# Fitting a nanobody to a dinitrogenase iron-molybdenum cofactor biosynthesis protein

This site posed a mixed chemical problem: a binder had to cover hydrophobic side chains on helices and a strand while satisfying the charged groups and backbone among them. The target was a dinitrogenase iron-molybdenum cofactor biosynthesis domain-containing protein from Ruminiclostridium, and the binder was a 115-residue nanobody. All structures and outcomes here were computed rather than measured, so real binding may differ.

Target sequence: MGQRVAVASSDGVNIDLHFARASSFYIYDINEDGFEYIENRKQRAANKHDEDGFAGTLKLIEDCRSIIVGQIGMGALSFVNKKGFRVFEAPYSVSEVLKKFVEKNILKEG

Starting nanobody: QVQLVESGGGLVQAGGSLRLSCAASGFTFEFQIMYWYRQAPGKEREWVAAISASGDRTEYADSVKGRFTISRDNAKNTVYLQMNSLKPEDTAVYYCYVRLTRQYWGQGTQVTVSA

A model of the two together, with the target as the first chain:
Amino acid sequence: MGQRVAVASSDGVNIDLHFARASSFYIYDINEDGFEYIENRKQRAANKHDEDGFAGTLKLIEDCRSIIVGQIGMGALSFVNKKGFRVFEAPYSVSEVLKKFVEKNILKEG
Amino acid sequence: QVQLVESGGGLVQAGGSLRLSCAASGFTFEFQIMYWYRQAPGKEREWVAAISASGDRTEYADSVKGRFTISRDNAKNTVYLQMNSLKPEDTAVYYCYVRLTRQYWGQGTQVTVSA
């Protein structure tokens, strides 16, 4: 059984975005056999309802259980964890990180 | 299985130094922000320090800024807390902490600072 993951990336190649300022997420389904790209979701900085806040960002990716970012601050991390999301900091190649997630079954750790 | 094992605690006089270690296993350490907490007798457990997954960003409670330094070695799956200029109010059990699918705490290591 797989899990849906949001990857904070500006270009789909590197996990290069800070959570608080992330305007682009690449969505993947990950299971023990591999990962599958689903879509790119964007929330240009001008979404008035969401205001680039933590809650607005989480609404964009609400179907995901895990978020992989380049960086995340303590306040955002606390907020995201309380909402039930799991967060990873992995500022590296998207493909290399996702390959490691599959190979080490990282989403099932803990 | 997830394990966090602290070491390096002990008895030290005020003004002294100690270095705590936390050996981590059972999860992908290099992707996780790591934390130190402490709990003094009769008090609530309180946050002390945090370090980013890569080790390039750190944060500290006001009470320890300038005296404590958190660091990590991802090749050894270990997080450290260098404690300098220790004060009697630093006396506590110090805990390593990580949040995965749930919260994980080490067993703690006792630090006692005598006047």

Numbering is sequential along each chain, not an antibody scheme. Residues belong to the nanobody unless identified as the target's.

## 1. Ile33→Val

Ile33 in CDR1 rested against target Leu77 and Glu89. Shortening it was predicted to stabilize the complex, and this mutant became the running best. Valine kept both contacts, while Tyr104 gained a hydrogen bond to the backbone of target Gly110. The local contacts did not explain the gain.

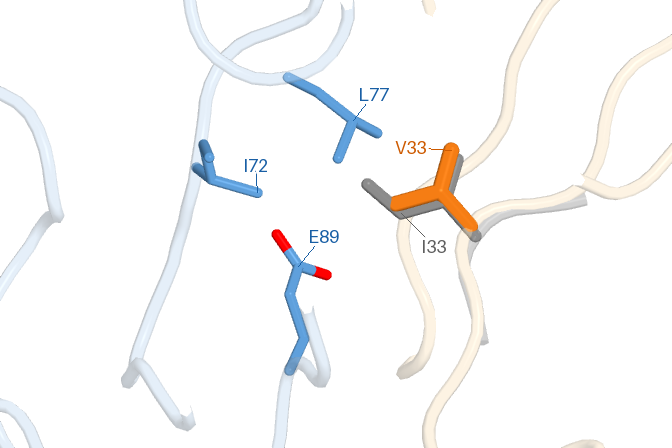
Ile33→Val, with the old side chain gray, the new one orange, and target Ile72, Leu77 and Glu89 blue. Only one of the repeated predictions is pictured each time, with dashes for its possible hydrogen bonds; some don't hold up in repeat predictions, and the text doesn't count them.

## 2. Arg57→Gln

Arg57 in CDR2 formed a salt bridge with target Glu89, hydrogen-bonded to the target's Ile72 backbone and lay against its Gln71. Glutamine brought a large predicted loss. It engaged only target Gln71, suggesting that in this background the arginine was an important polar partner for the target's Glu89 and Ile72.

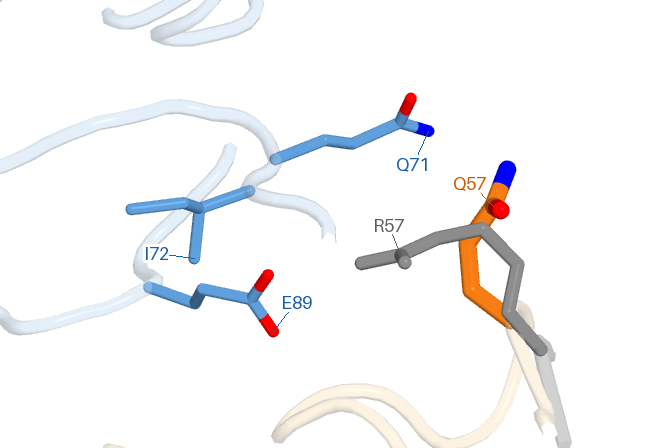
Arg57→Gln beside target Gln71, Ile72 and Glu89.

## 3. Phe31→Ile, Glu59→Gln and Thr101→Tyr

Phe31 in CDR1 sat among target Phe88, Ala90, Tyr92, Val97, Lys100, Phe101 and Ile106. Glu59 in CDR2 touched target Met74, and Thr101 in CDR3 hydrogen-bonded to the backbone of target Gly110. Together, the substitutions were expected to hurt badly. The nanobody could not be placed reliably, leaving no new contacts to interpret and no way to divide the blame from this mutant alone.

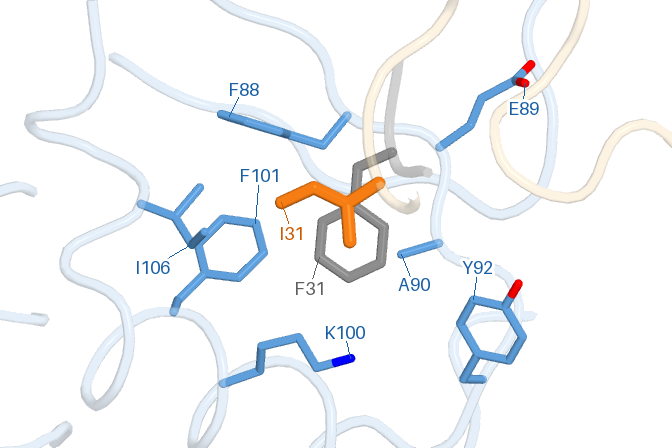
Phe31→Ile with surrounding target residues, including Phe88, Phe101 and Ile106.

## 4. Gly26→Gln

Gly26 in CDR1 only grazed target Glu109. Predicted stability stayed about the same, so glycine remained. Glutamine made equally little contact, as might be expected at the rim of an interface, although Thr101 lost its hydrogen bond to target Gly110.

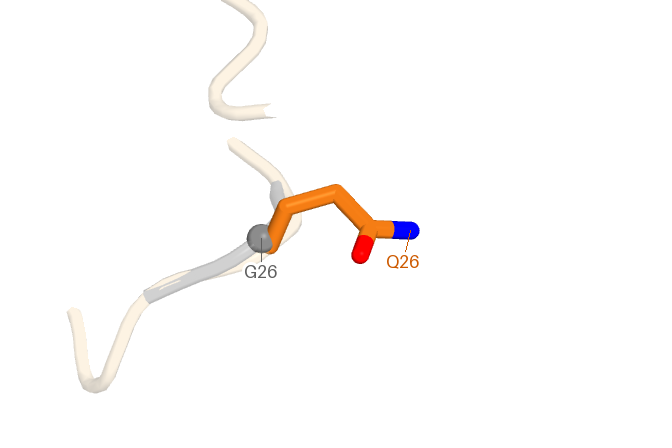
Gly26→Gln, with no target residue near enough to be drawn.

## 5. Arg99→Tyr

Arg99 in CDR3 lay against Asn81 on a target helix and hydrogen-bonded to its backbone. Tyrosine gave a predicted gain and was carried forward. It made the same kinds of contact, and Thr101 now also packed against target Gly110. A stiffer, uncharged side chain may have suited this spot, but the contacts alone did not establish why.

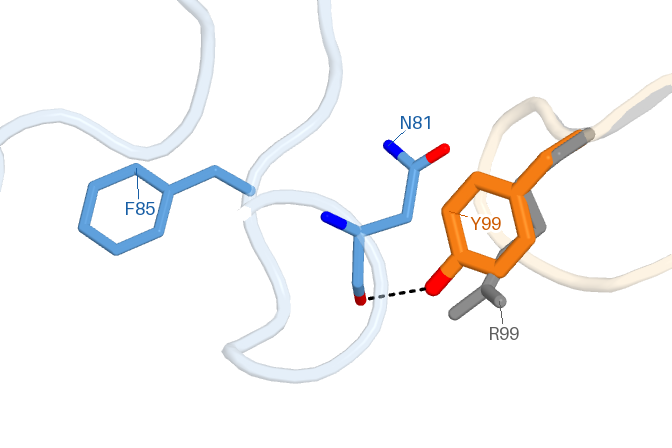
Arg99→Tyr near target Asn81 and Phe85.

## 6. Phe31→Ile

Besides occupying the largely hydrophobic pocket around target Phe88, Phe31 formed a backbone-to-backbone hydrogen bond with target Glu89. Isoleucine on its own was predicted to destabilize the complex severely. It retained only target Phe88, Phe101 and Ile106 and lost the hydrogen bond, though Gln32 picked up contact with target Phe88. Isoleucine branches right beside the backbone, which may have kept the loop from seating against the target strand.

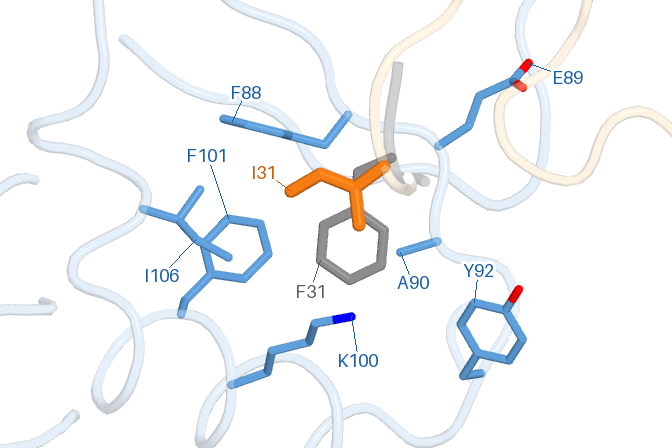
Phe31→Ile among target Phe88, Glu89, Ala90, Tyr92, Lys100, Phe101 and Ile106.

## 7. Gln32→Phe

Gln32 in CDR1 made only glancing contact with target Val87 and Phe88. The substitution was expected neither to help nor to hurt, and was not kept. The new ring reached target Arg86 and Phe88, but Phe31 lost target Tyr92 and Val97, and Val33 lost target Glu89. Packing gained in one place was apparently paid for next door.

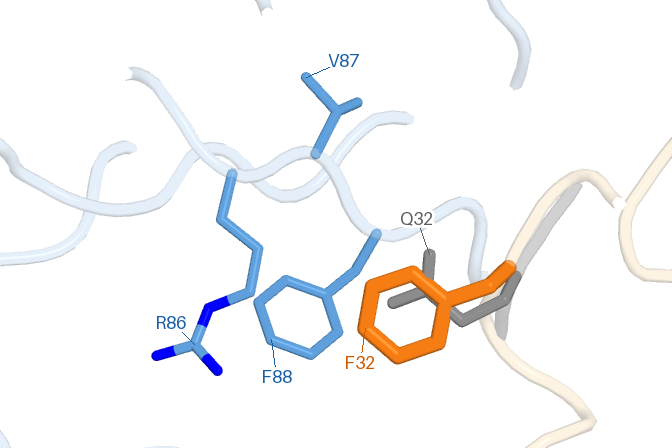
Gln32→Phe alongside target Arg86, Val87 and Phe88.

## 8. Val33→Trp, Arg57→Gln and Thr101→Ser

Val33 touched target Leu77 and Glu89, while Arg57 still engaged target Gln71, Ile72 and Glu89. Thr101 contacted target Arg86 and Gly110. The combination was predicted to stabilize the complex and became the running best.

Trp33 spread across target Ile72, Gly73, Met74, Leu77 and Glu89, hydrogen-bonding to that glutamate and to the target's Ile72 backbone. Gln57 also bonded to that backbone, and Ser101 kept the bond to target Gly110. Elsewhere, Ala53 packed against target Glu89 and Asp56 gained a hydrogen bond to target Gln71, while Phe31 lost target Val97.

Tryptophan plausibly took over the arginine's polar role while covering more surface, which would explain why the previously costly Arg57→Gln was now tolerated. Because the substitutions came together, none could be credited individually.

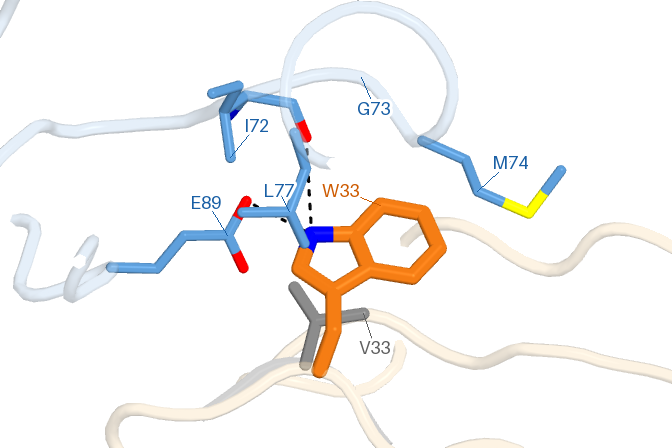
Val33→Trp with target Ile72, Gly73, Met74, Leu77 and Glu89.

## 9. Leu100→Val

Leu100 in CDR3 leaned on Gly110, the last residue of the target chain. The prediction hardly moved, and leucine stayed. Valine touched target Glu109 as well as Gly110, and Ser101 reached target Arg86, so extra packing around this chain end seemed to be worth little.

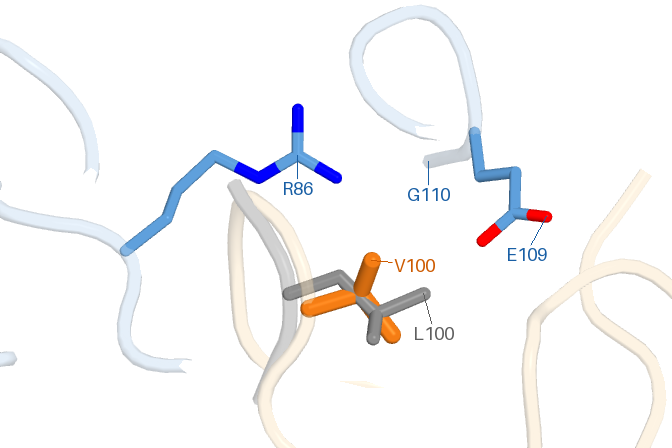
Leu100→Val near target Arg86, Glu109 and Gly110.

## 10. Gln57→Thr

Gln57 hydrogen-bonded to the backbone of target Ile72. Threonine produced neither a predicted gain nor a loss and was not adopted. It had no persistent target contact, and Asp56 lost its bond to target Gln71. With Trp33 engaging the target's Ile72 and Glu89, position 57 had probably become dispensable.

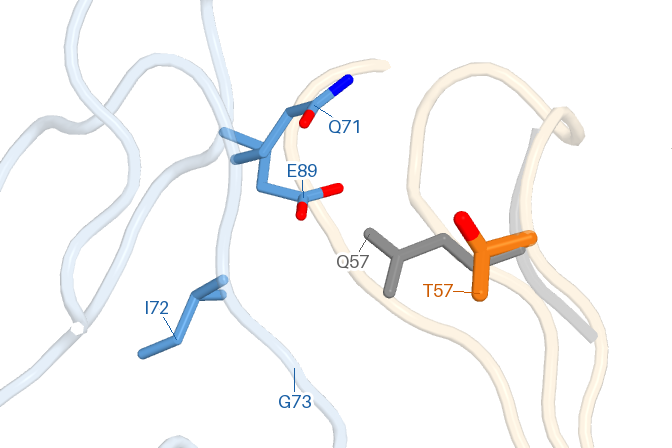
Gln57→Thr with target Gln71, Ile72, Gly73 and Glu89.

## 11. Asp56→Asn

Asp56 in CDR2 formed a hydrogen bond with target Gln71. Swapping the acid for its amide left predicted stability essentially unchanged, and the running best stood. Asparagine merely brushed that glutamine. The lost bond was probably of little value, as is common where water can replace either partner.

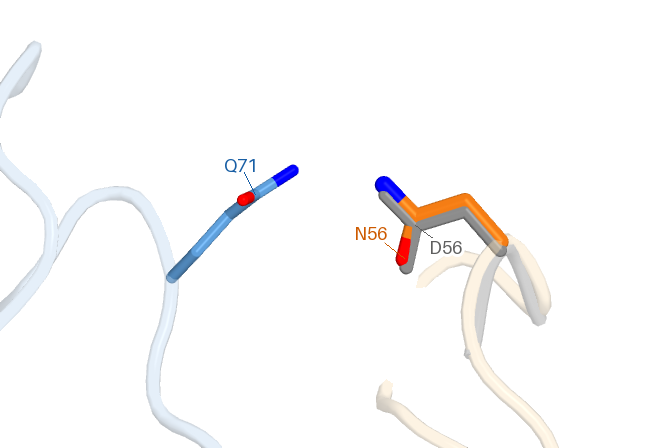
Asp56→Asn next to target Gln71.

## 12. Tyr99→Arg

Tyr99 packed against target Asn81 and bonded to its backbone. Restoring arginine was expected to hurt, so tyrosine was retained. Arginine kept both interactions, but Phe27 and Thr28 lost their contacts with target Glu109, which met Leu100 and Ser101 instead. Ser101 also touched target Arg86. Tyrosine was thus favored in two backgrounds, perhaps through an indirect effect on how the loops met the target's tail.

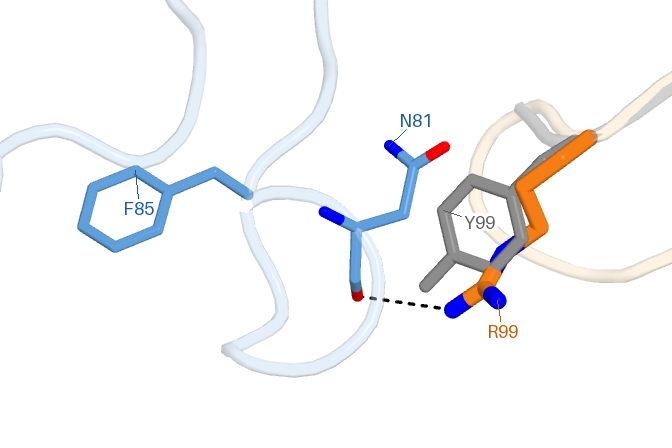
Tyr99→Arg beside target Asn81 and Phe85.

## 13. Asp56→Thr, Gln57→Thr and Gln103→Glu

Asp56 and Gln57 hydrogen-bonded to target Gln71 and Ile72, respectively, whereas Gln103 in CDR3 had no lasting target contact. This mutant was predicted to be roughly neutral and was set aside. Thr56 only skimmed target Gln71, and neither Thr57 nor Glu103 held a contact, again suggesting that those CDR2 hydrogen bonds were optional.

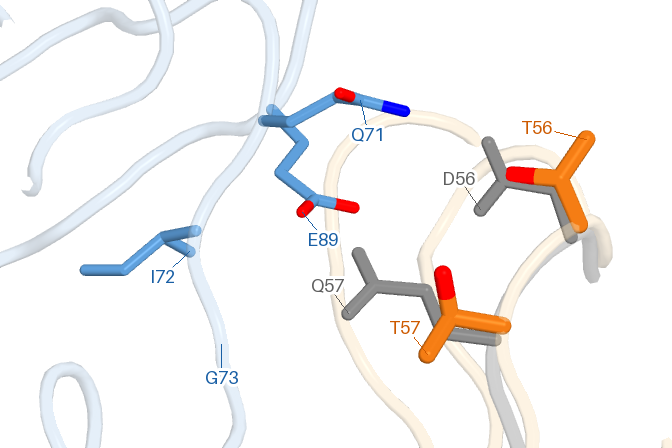
Gln57→Thr and Asp56→Thr with target Gln71, Ile72, Gly73 and Glu89.

## 14. Ser101→Thr

Ser101 hydrogen-bonded to the backbone of target Gly110. Returning to threonine made no appreciable predicted difference, so serine remained. Threonine preserved the bond and added packing against target Arg86 and Gly110. Either small hydroxyl residue seemed adequate, making Thr101→Ser an unlikely source of the gain in mutant 8.

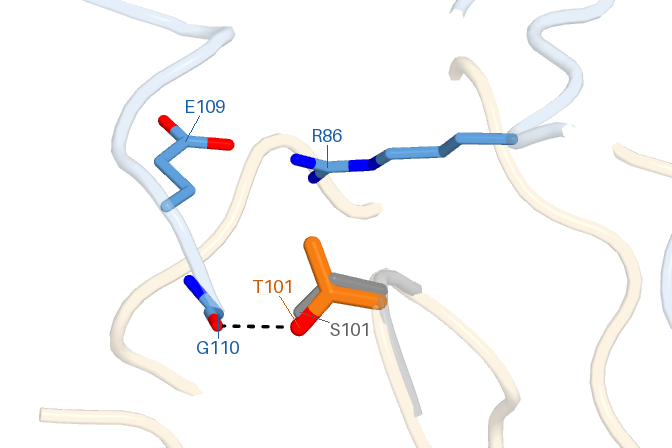
Ser101→Thr near target Arg86, Glu109 and Gly110.

## 15. Phe31→Leu

Phe31 contacted target Phe88, Ala90, Tyr92, Lys100, Phe101 and Ile106, with its backbone bonded to target Glu89. With leucine, the complex was expected to be about as stable, and the running best was unchanged. Leucine gave up target Tyr92 and Lys100 but kept the other contacts, including the backbone bond. Since its isomer isoleucine had fared so poorly, albeit in an earlier background, branching position probably mattered more than aromaticity.

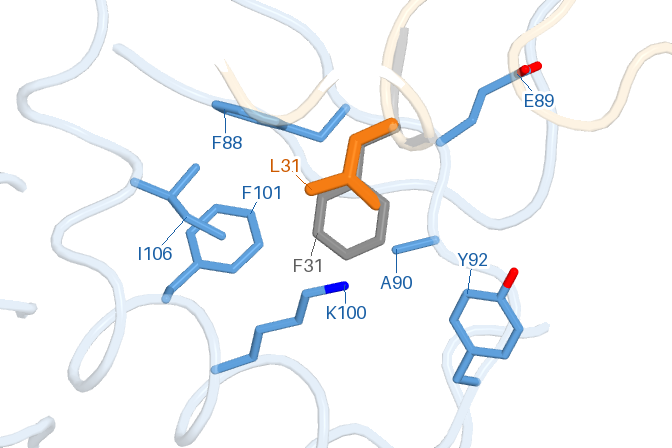
Phe31→Leu among target residues including Phe88, Glu89, Ala90, Phe101 and Ile106.

## 16. Ala53→Tyr

Ala53 in CDR2 touched target Glu89 and hydrogen-bonded to it through its own backbone. Tyrosine came out as a predicted loss and was dropped. It kept both interactions and added contact with target Pro91, so the contacts did not account for the result. Crowding by the larger ring was one possibility.

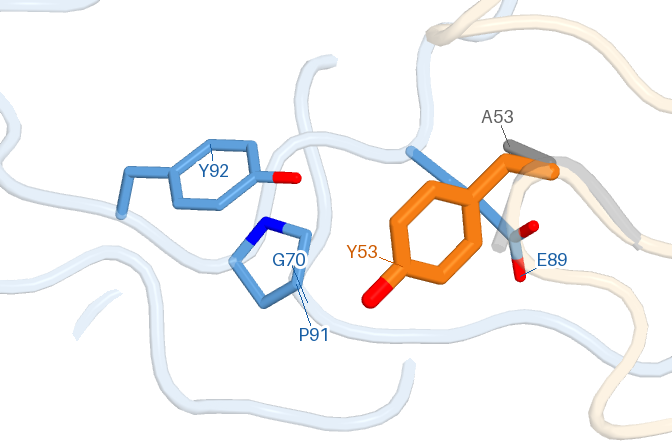
Ala53→Tyr with target Gly70, Glu89, Pro91 and Tyr92.

## The overall best and what this target wants

Mutant 8 was the overall best, with a large predicted gain over the start and a confidently modelled interface. Its net substitutions were Ile33→Trp, Arg57→Gln, Arg99→Tyr and Thr101→Ser.

Final nanobody: QVQLVESGGGLVQAGGSLRLSCAASGFTFEFQWMYWYRQAPGKEREWVAAISASGDQTEYADSVKGRFTISRDNAKNTVYLQMNSLKPEDTAVYYCYVYLSRQYWGQGTQVTVSA

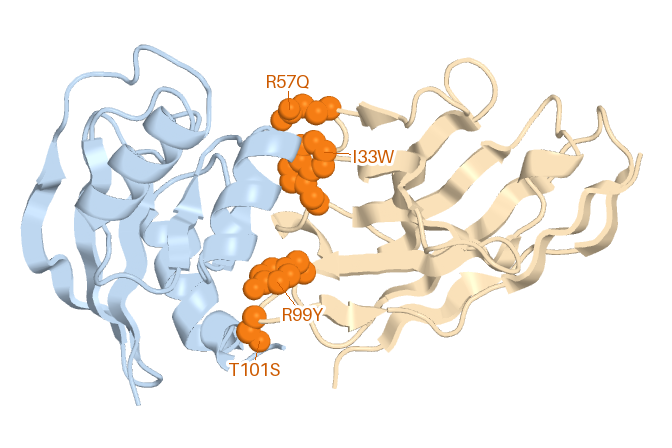
The final complex, with the target pale blue, the nanobody pale orange and side chains that differ from the start as orange spheres.

The predictions favored an interface centered on CDR1. Position 31 suited phenylalanine or leucine, a hydrophobic side chain that entered the pocket at target Phe88, Phe101 and Ile106 while preserving backbone pairing with the strand. Target Glu89 and the target's Ile72 backbone appeared to need polar partners, supplied by Arg57 or, in the best combination, by a bulky Trp33 that also covered target Met74 and Leu77. At position 99, tyrosine was preferred to arginine against target Asn81.

The Glu30 salt bridge to target Lys100 and the packing of Tyr35, Trp47 and Ala50 around target Met74 appeared in both the starting and final models, but were never tested. Positions 26, 32, 56, 100 and 103 tolerated the substitutions tried without predicted benefit, and position 101 accepted serine or threonine.

The predictions argued against isoleucine at 31, tyrosine at 53, and removing Arg57 with nothing to take over its polar contacts. Extra contacts at the rim did not by themselves improve predicted stability.